The target is a bacterial nucleoid-associated protein, or possibly one domain of it.

Target sequence: MFGKVGELKKMYDKYKTLQNVLKNLVIRGKEGKFTDAEGNEGDAVVIDISGEMKLRDLKINDTNLLNPAKKEQLEALITTCFQKAQNKAQEIAAEKTKEVLGFDPSNIGNMLGGGGIPGMS

Starting minibinder, 85 residues: SKEEIREFFRLAGEPALPFNEIFPQFRRPFNKERVAEILRELRKEEDVEKVQLHLLELGMLATDEEAFREVVREEMEKALEEYEN

Folding the sequences together gives this model.
Amino acid sequence: MFGKVGELKKMYDKYKTLQNVLKNLVIRGKEGKFTDAEGNEGDAVVIDISGEMKLRDLKINDTNLLNPAKKEQLEALITTCFQKAQNKAQEIAAEKTKEVLGFDPSNIGNMLGGGGIPGMS
Amino acid sequence: SKEEIREFFRLAGEPALPFNEIFPQFRRPFNKERVAEILRELRKEEDVEKVQLHLLELGMLATDEEAFREVVREEMEKALEEYEN
């Protein structure tokens, strides 16, 4: 029991550390290319999300997309941009989880045996 | 000691389980009997890897916060009674 409480405290501290690390991450997705009125090249859509997959910011830098004729094009760019940000965030979150907790979250099902943990056989 | 028992159940049951917020895709339906069994197994387990697996399963099952806290409290009370006998 004595040593067990110490191990649980370490695990709790690791979960809190991971939560703080993920909350403070900013992951940026970019999609589309455009040239602005000054001739500068940029990304038409930029999305920032946290390591917890919470939206932090959305920018539509190409204002030519802000008309009814461009509705479907803009929707596709935003969708793709968010998916790219999500995929990157998942990769970084998995890396941080492995660094802090010592396992890859994609392996949880295998570690628990899929449907076996409730009965364990 | 009684203080170690209380600390164990505090750590196993309450703040150690932000797991539902970090990995919601692995949530499972709450099961009172399974939670109680895992808590009893976790008290006996000495293998660090198995301790981690038990904590992960508790996190997956803690999908009804009020019911989960009640089971943890009930198991703590049983453990304290056993300690005094």

The site is largely helical. Target Leu8, Met11, Tyr12, Tyr15 and Leu22 offer nonpolar surface among lysines and Gln19, preceded by an N-terminal loop. Target Phe103, Ile108, Met111 and Leu112 add another hydrophobic stretch. The binder meets the site mainly through helices 1 and 3.

All structures and effects on binding here are computed, not measured. Each mutant is compared with the parent, the best design so far.

## Mutant 1

Phe8Leu/Ile22Val/Phe26Glu changes residues touching target Lys4 and Leu8, Leu22, and Ile108, respectively. Predicted binding is about the same, and the parent stays. The new side chains still reach target Leu8, Leu22 and Ile108, which may explain the tolerance.

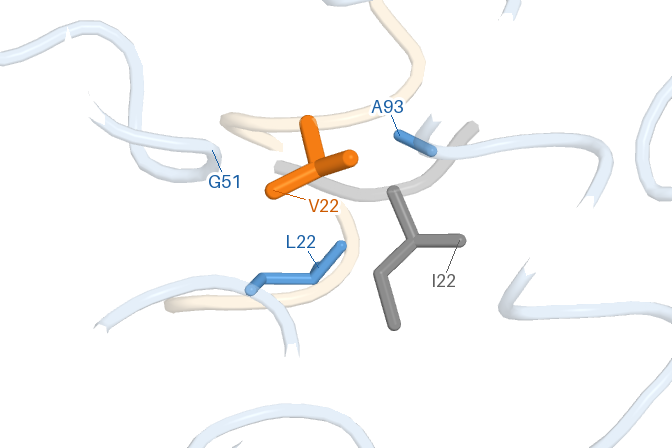
Ile22Val near target Leu22, with the old binder overlaid on the new pose (old side chain gray, new orange, target blue). Here and below, any dashes link polar atoms that lie close in one sampled model; the discussion ignores those that don't recur across predictions.

## Mutant 2

Arg34Val/Leu42Tyr alters helix 2, where Arg34 has no steady contact and Leu42 makes a backbone hydrogen bond to target Lys4. The mutant ranks level and is set aside. Tyr42 trades that bond for packing against target Leu8, perhaps an even exchange.

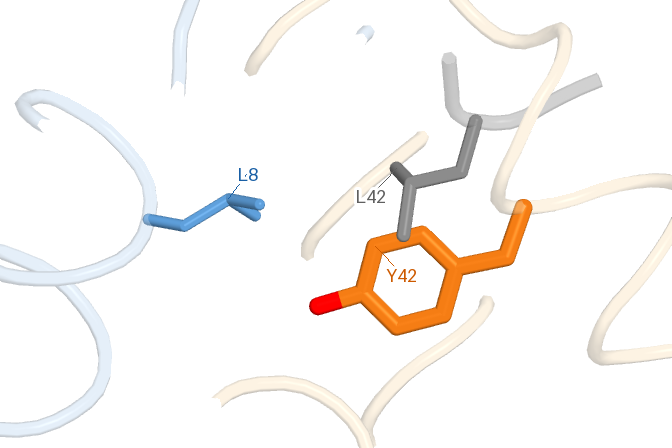
Leu42Tyr beside target Leu8.

## Mutant 3

In Pro15Ile/Asp47Ser/Leu53Glu, only Leu53 starts with a steady partner, target Met111. Expected affinity hardly changes, so the parent stands. Ile15 meets target Leu8, Met11, Tyr12 and Tyr15, but the pose shifts and binder Phe19 leaves target Ile108. Gains and losses may cancel.

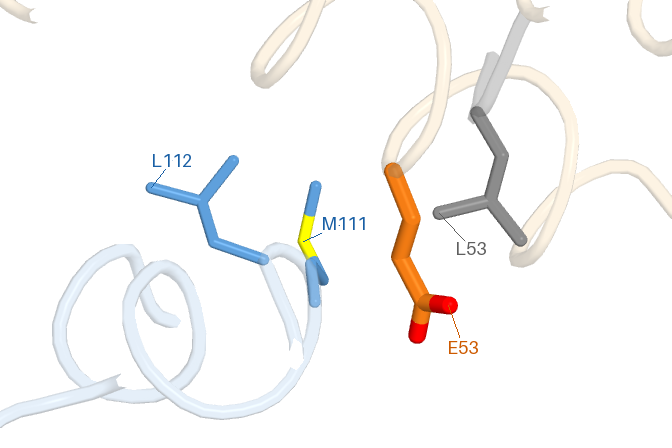
Leu53Glu near target Met111 and Leu112.

## Mutant 4

Ala16Leu/Leu42Gln/Arg43Phe replaces an alanine against target Tyr12 and residues whose backbones bond to target Lys4. It is predicted to bind worse and is dropped. No reliable pose emerges, so crowding at position 16 is only a possibility.

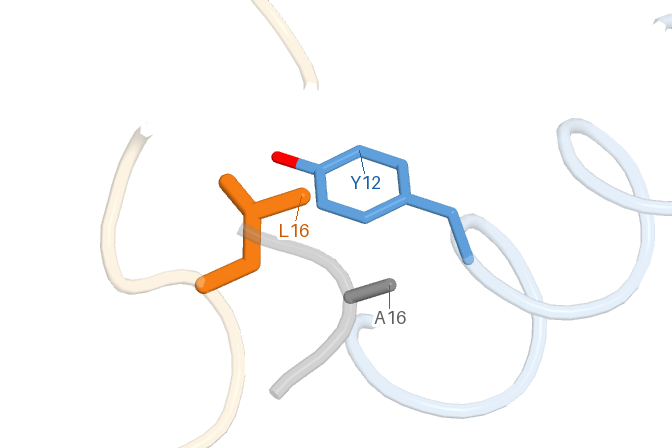
Ala16Leu near target Tyr12, overlaid on the parent's pose.

## Mutant 5

Pro15Ile/Leu56Ile changes an unengaged helix 1 proline and a helix 3 leucine touching target Phe103. The modelled interface improves, and this becomes the parent. Ile15 lies against target Leu8, Met11, Tyr12 and Tyr15, while Ile56 keeps target Phe103. Ile15 plausibly buries nonpolar surface and suits a helix better than proline. However, it also appears in the neutral mutant 3, and neither replacement is tested alone.

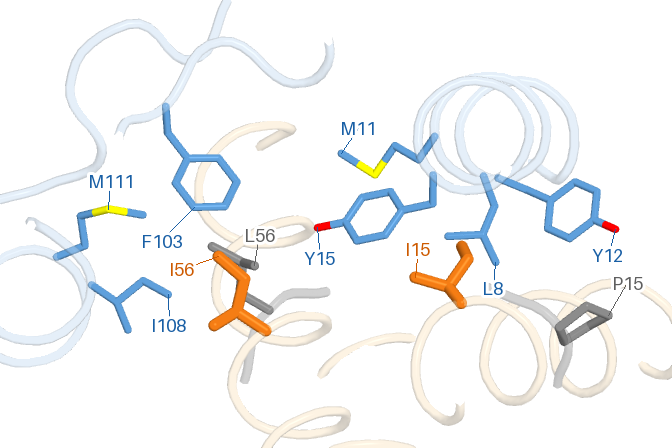
Pro15Ile/Leu56Ile with target Leu8, Met11, Tyr12, Tyr15 and Phe103.

## Mutant 6

Ala12Leu/Glu49Trp enlarges residues that only graze target Leu8 and Met120, respectively. The ranking holds steady, and neither is kept. Trp49 covers target Phe103, Met111, Ile117 and Pro118, so added contact alone need not raise predicted affinity.

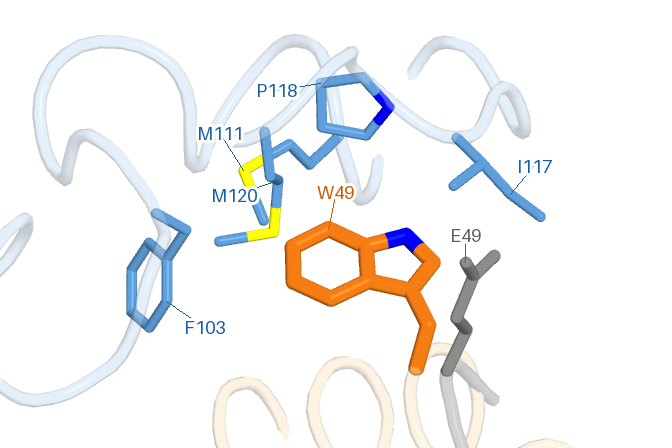
Glu49Trp among target Phe103, Met111, Ile117 and Pro118.

## Mutant 7

Asn31Asp/Val51Met/Leu53Glu changes a noncontacting loop residue, a valine on target Met11, and a leucine on target Met111 and Ile117. Predicted binding is similar, and the parent remains. Met51 extends to target Lys4 and Leu8, possibly offsetting the loss of target Ile117 at position 53.

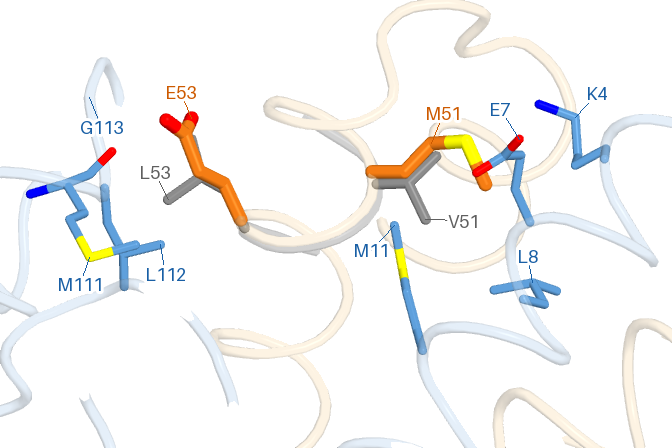
Val51Met/Leu53Glu with target Lys4, Leu8, Met11 and Met111.

## Mutant 8

Leu42Lys/Gln52Leu replaces a leucine now without steady contact and a glutamine against target Met11 and Phe103. The pair is expected to reduce affinity and is discarded. The pose is too uncertain to show why.

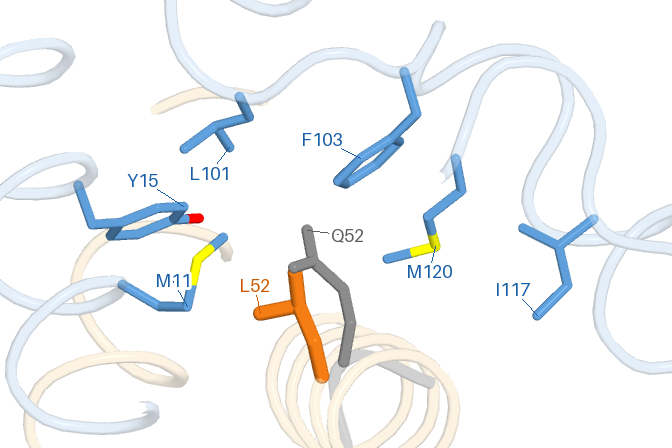
Gln52Leu near target Met11 and Phe103.

## Mutant 9

Ile22Val, alone this time, shortens a side chain that brushes target Leu22. It ranks lower, so isoleucine stays. Val22 does pack against target Leu22, leaving the decline unexplained by contacts.

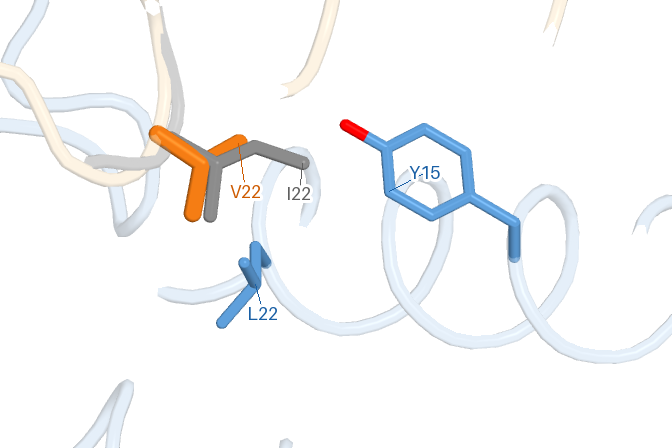
Ile22Val near target Tyr15 and Leu22.

## Mutant 10

In Phe8Leu/Arg43Leu/Glu45Val, the phenylalanine touches target Leu8 and the others lack steady partners. The modelled interface is no better or worse, and the parent is retained. Leu43 and Val45 hydrogen-bond to target Lys4 through the backbone, an interaction that needs no hydrophobic side chain.

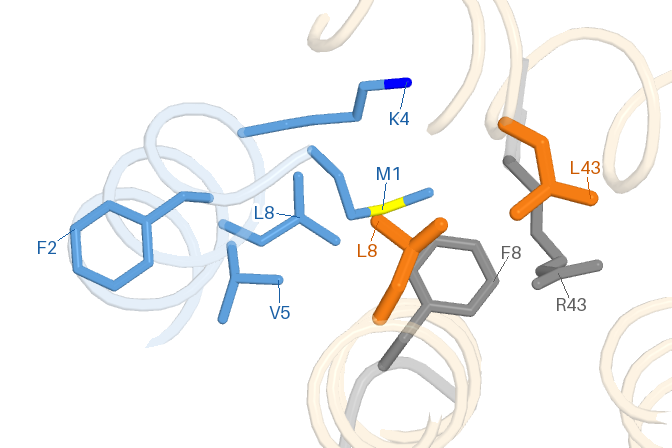
Phe8Leu/Arg43Leu with target Phe2, Lys4 and Leu8.

## Mutant 11

Ile56Tyr puts an aromatic ring where isoleucine meets target Phe103. The mutant is predicted to bind more weakly and is not kept. Tyr56 retains that partner and adds target Tyr15, but binder Val51 loses target Met11. The larger ring may disturb helix 3 packing.

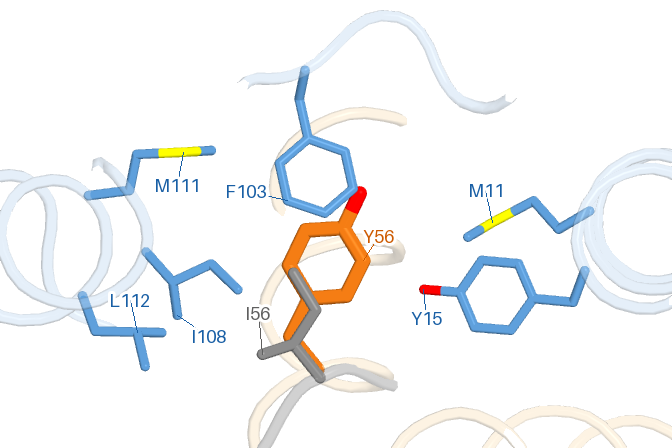
Ile56Tyr with target Met11, Tyr15 and Phe103.

## Mutant 12

Leu11Arg/Ile56Trp changes a leucine on target Leu8, Lys9 and Tyr12, and the isoleucine on target Phe103. Predicted binding is far worse, and the parent stays. There is no dependable pose; positive charge near target Lys9 and bulk at position 56 could each contribute.

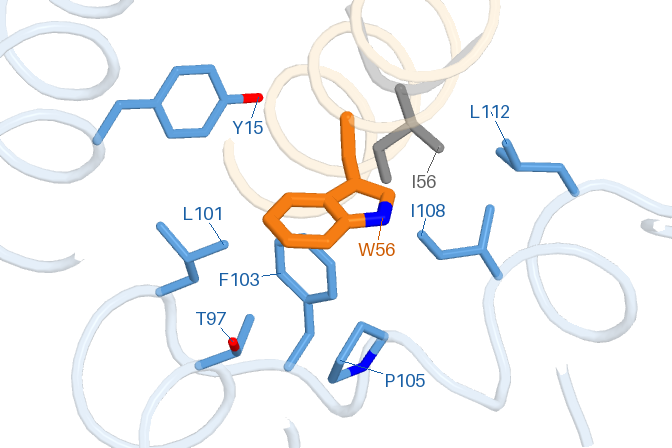
Ile56Trp near target Tyr15, Phe103 and Ile108.

## Mutant 13

Glu7Ile/Ile15Trp/Leu53Tyr affects both contact helices. Binder Glu7 touches target Val5 and Lys9, Ile15 the patch around target Tyr12, and Leu53 target Met111 and Ile117. The mutant ranks lower and is dropped. Tryptophan may overfill the patch, but no trustworthy pose identifies the cause.

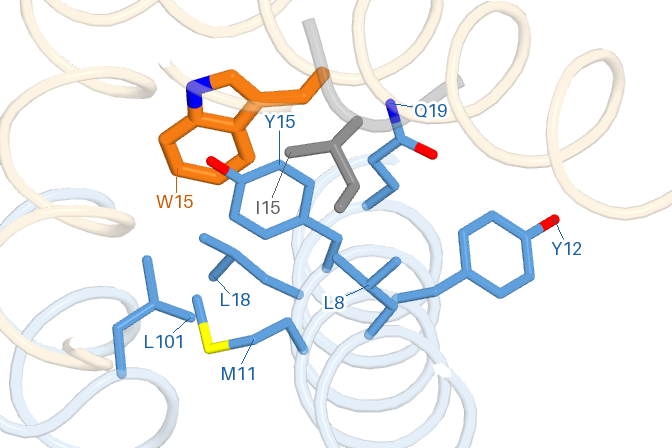
Ile15Trp among target Leu8, Met11, Tyr12 and Tyr15.

## Mutant 14

Glu41Asp/Leu55Lys replaces a noncontacting glutamate and a helix 3 leucine against target Leu8. The modelled interface deteriorates sharply, and both are discarded. The pose is unresolved, though burying lysine's charge seems a likelier cause than the conservative change at 41.

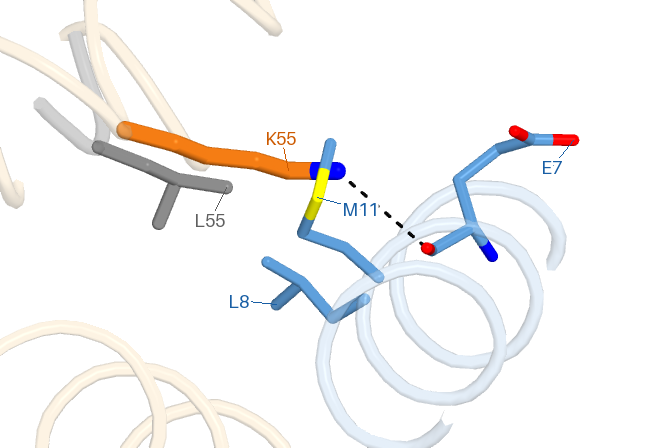
Leu55Lys near target Glu7, Leu8 and Met11.

## Mutant 15

Phe8Leu/Glu14Ile changes residues on target Leu8 and Tyr12, respectively. Expected affinity is essentially unchanged, so the parent stands. Binder Leu8 meets target Met1 and Lys4 instead. Ile14 keeps target Tyr12, suggesting that either side chain can supply this packing.

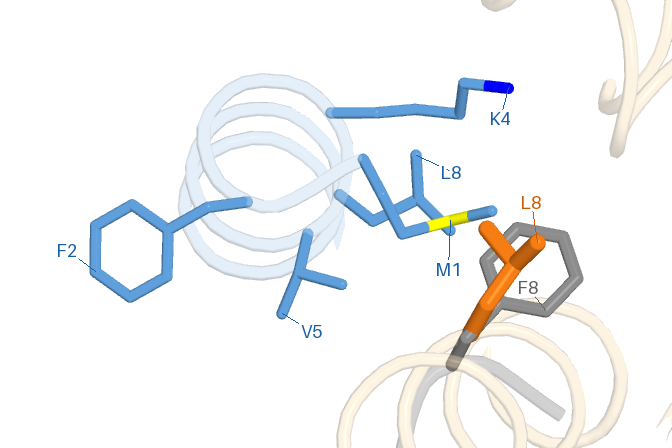
Phe8Leu with target Met1, Lys4 and Leu8.

## Mutant 16

Pro18Ile replaces a helix 1 proline touching target Gln19. The mutant is predicted to bind far more tightly and becomes the parent. Ile18 spans target Tyr12, Tyr15, Lys16 and Gln19, while binder Phe19 gains target Tyr15 and Ile108. This replacement alone accounts for the gain, probably by covering the tyrosine rings and restoring the backbone NH that proline lacks.

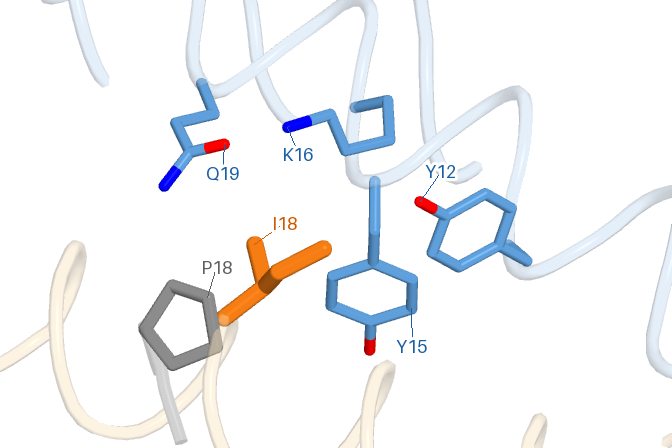
Pro18Ile with target Tyr12, Tyr15, Lys16 and Gln19.

## Mutant 17

Phe8Asp/Ile22Glu/Glu46Gln changes a phenylalanine on target Met1, Lys4 and Leu8, an isoleucine on target Leu18 and Gln19, and a glutamate skimming target Met1 and Lys4. It is predicted to bind better, and all are carried forward. Asp8 hydrogen-bonds to the backbone of target Gly3, Glu22 to target Gln19, and Gln46 to target Lys4. Binder Phe9 and Ala12 gain target Phe2. Together these may outweigh repulsion between Glu22 and target Glu52, though no replacement can be credited separately.

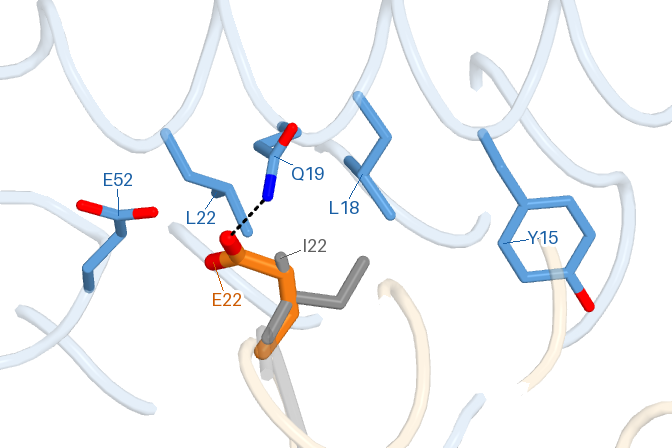
Ile22Glu near target Leu18, Gln19 and Glu52.

## What the predictions favor

Mutant 17 is the overall best, ranking far above the start with a confidently predicted interface. It carries Phe8Asp/Pro15Ile/Pro18Ile/Ile22Glu/Glu46Gln/Leu56Ile.

Final sequence: SKEEIREDFRLAGEIALIFNEEFPQFRRPFNKERVAEILRELRKEQDVEKVQLHLIELGMLATDEEAFREVVREEMEKALEEYEN

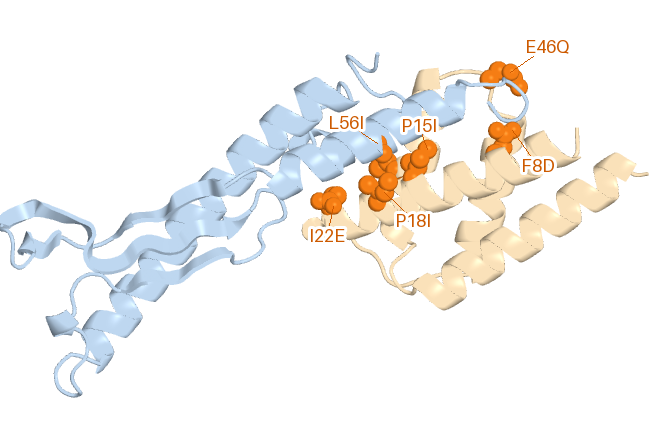
The final complex, with the target pale blue, the binder pale orange and changed side chains as orange spheres.

The predictions favor an aliphatic face on helix 1, with binder Leu11, Ile15 and Ile18 covering the target helix from Leu8 to Gln19. Ile18 has the clearest support. Binder Phe19 and Phe23 link that helix to the surface around target Pro105 and Ile108. On helix 3, medium-sized hydrophobic residues appear to suit position 55 and position 56, which faces target Phe103. Hydrogen-bonding side chains at binder positions 8, 22 and 46 are favored as a set.

The predictions argue against proline at binder position 18 and large aromatics at 56. Less certainly, since the evidence comes from combined replacements, they also disfavor positive charge at 11 or 55 and tryptophan at 15.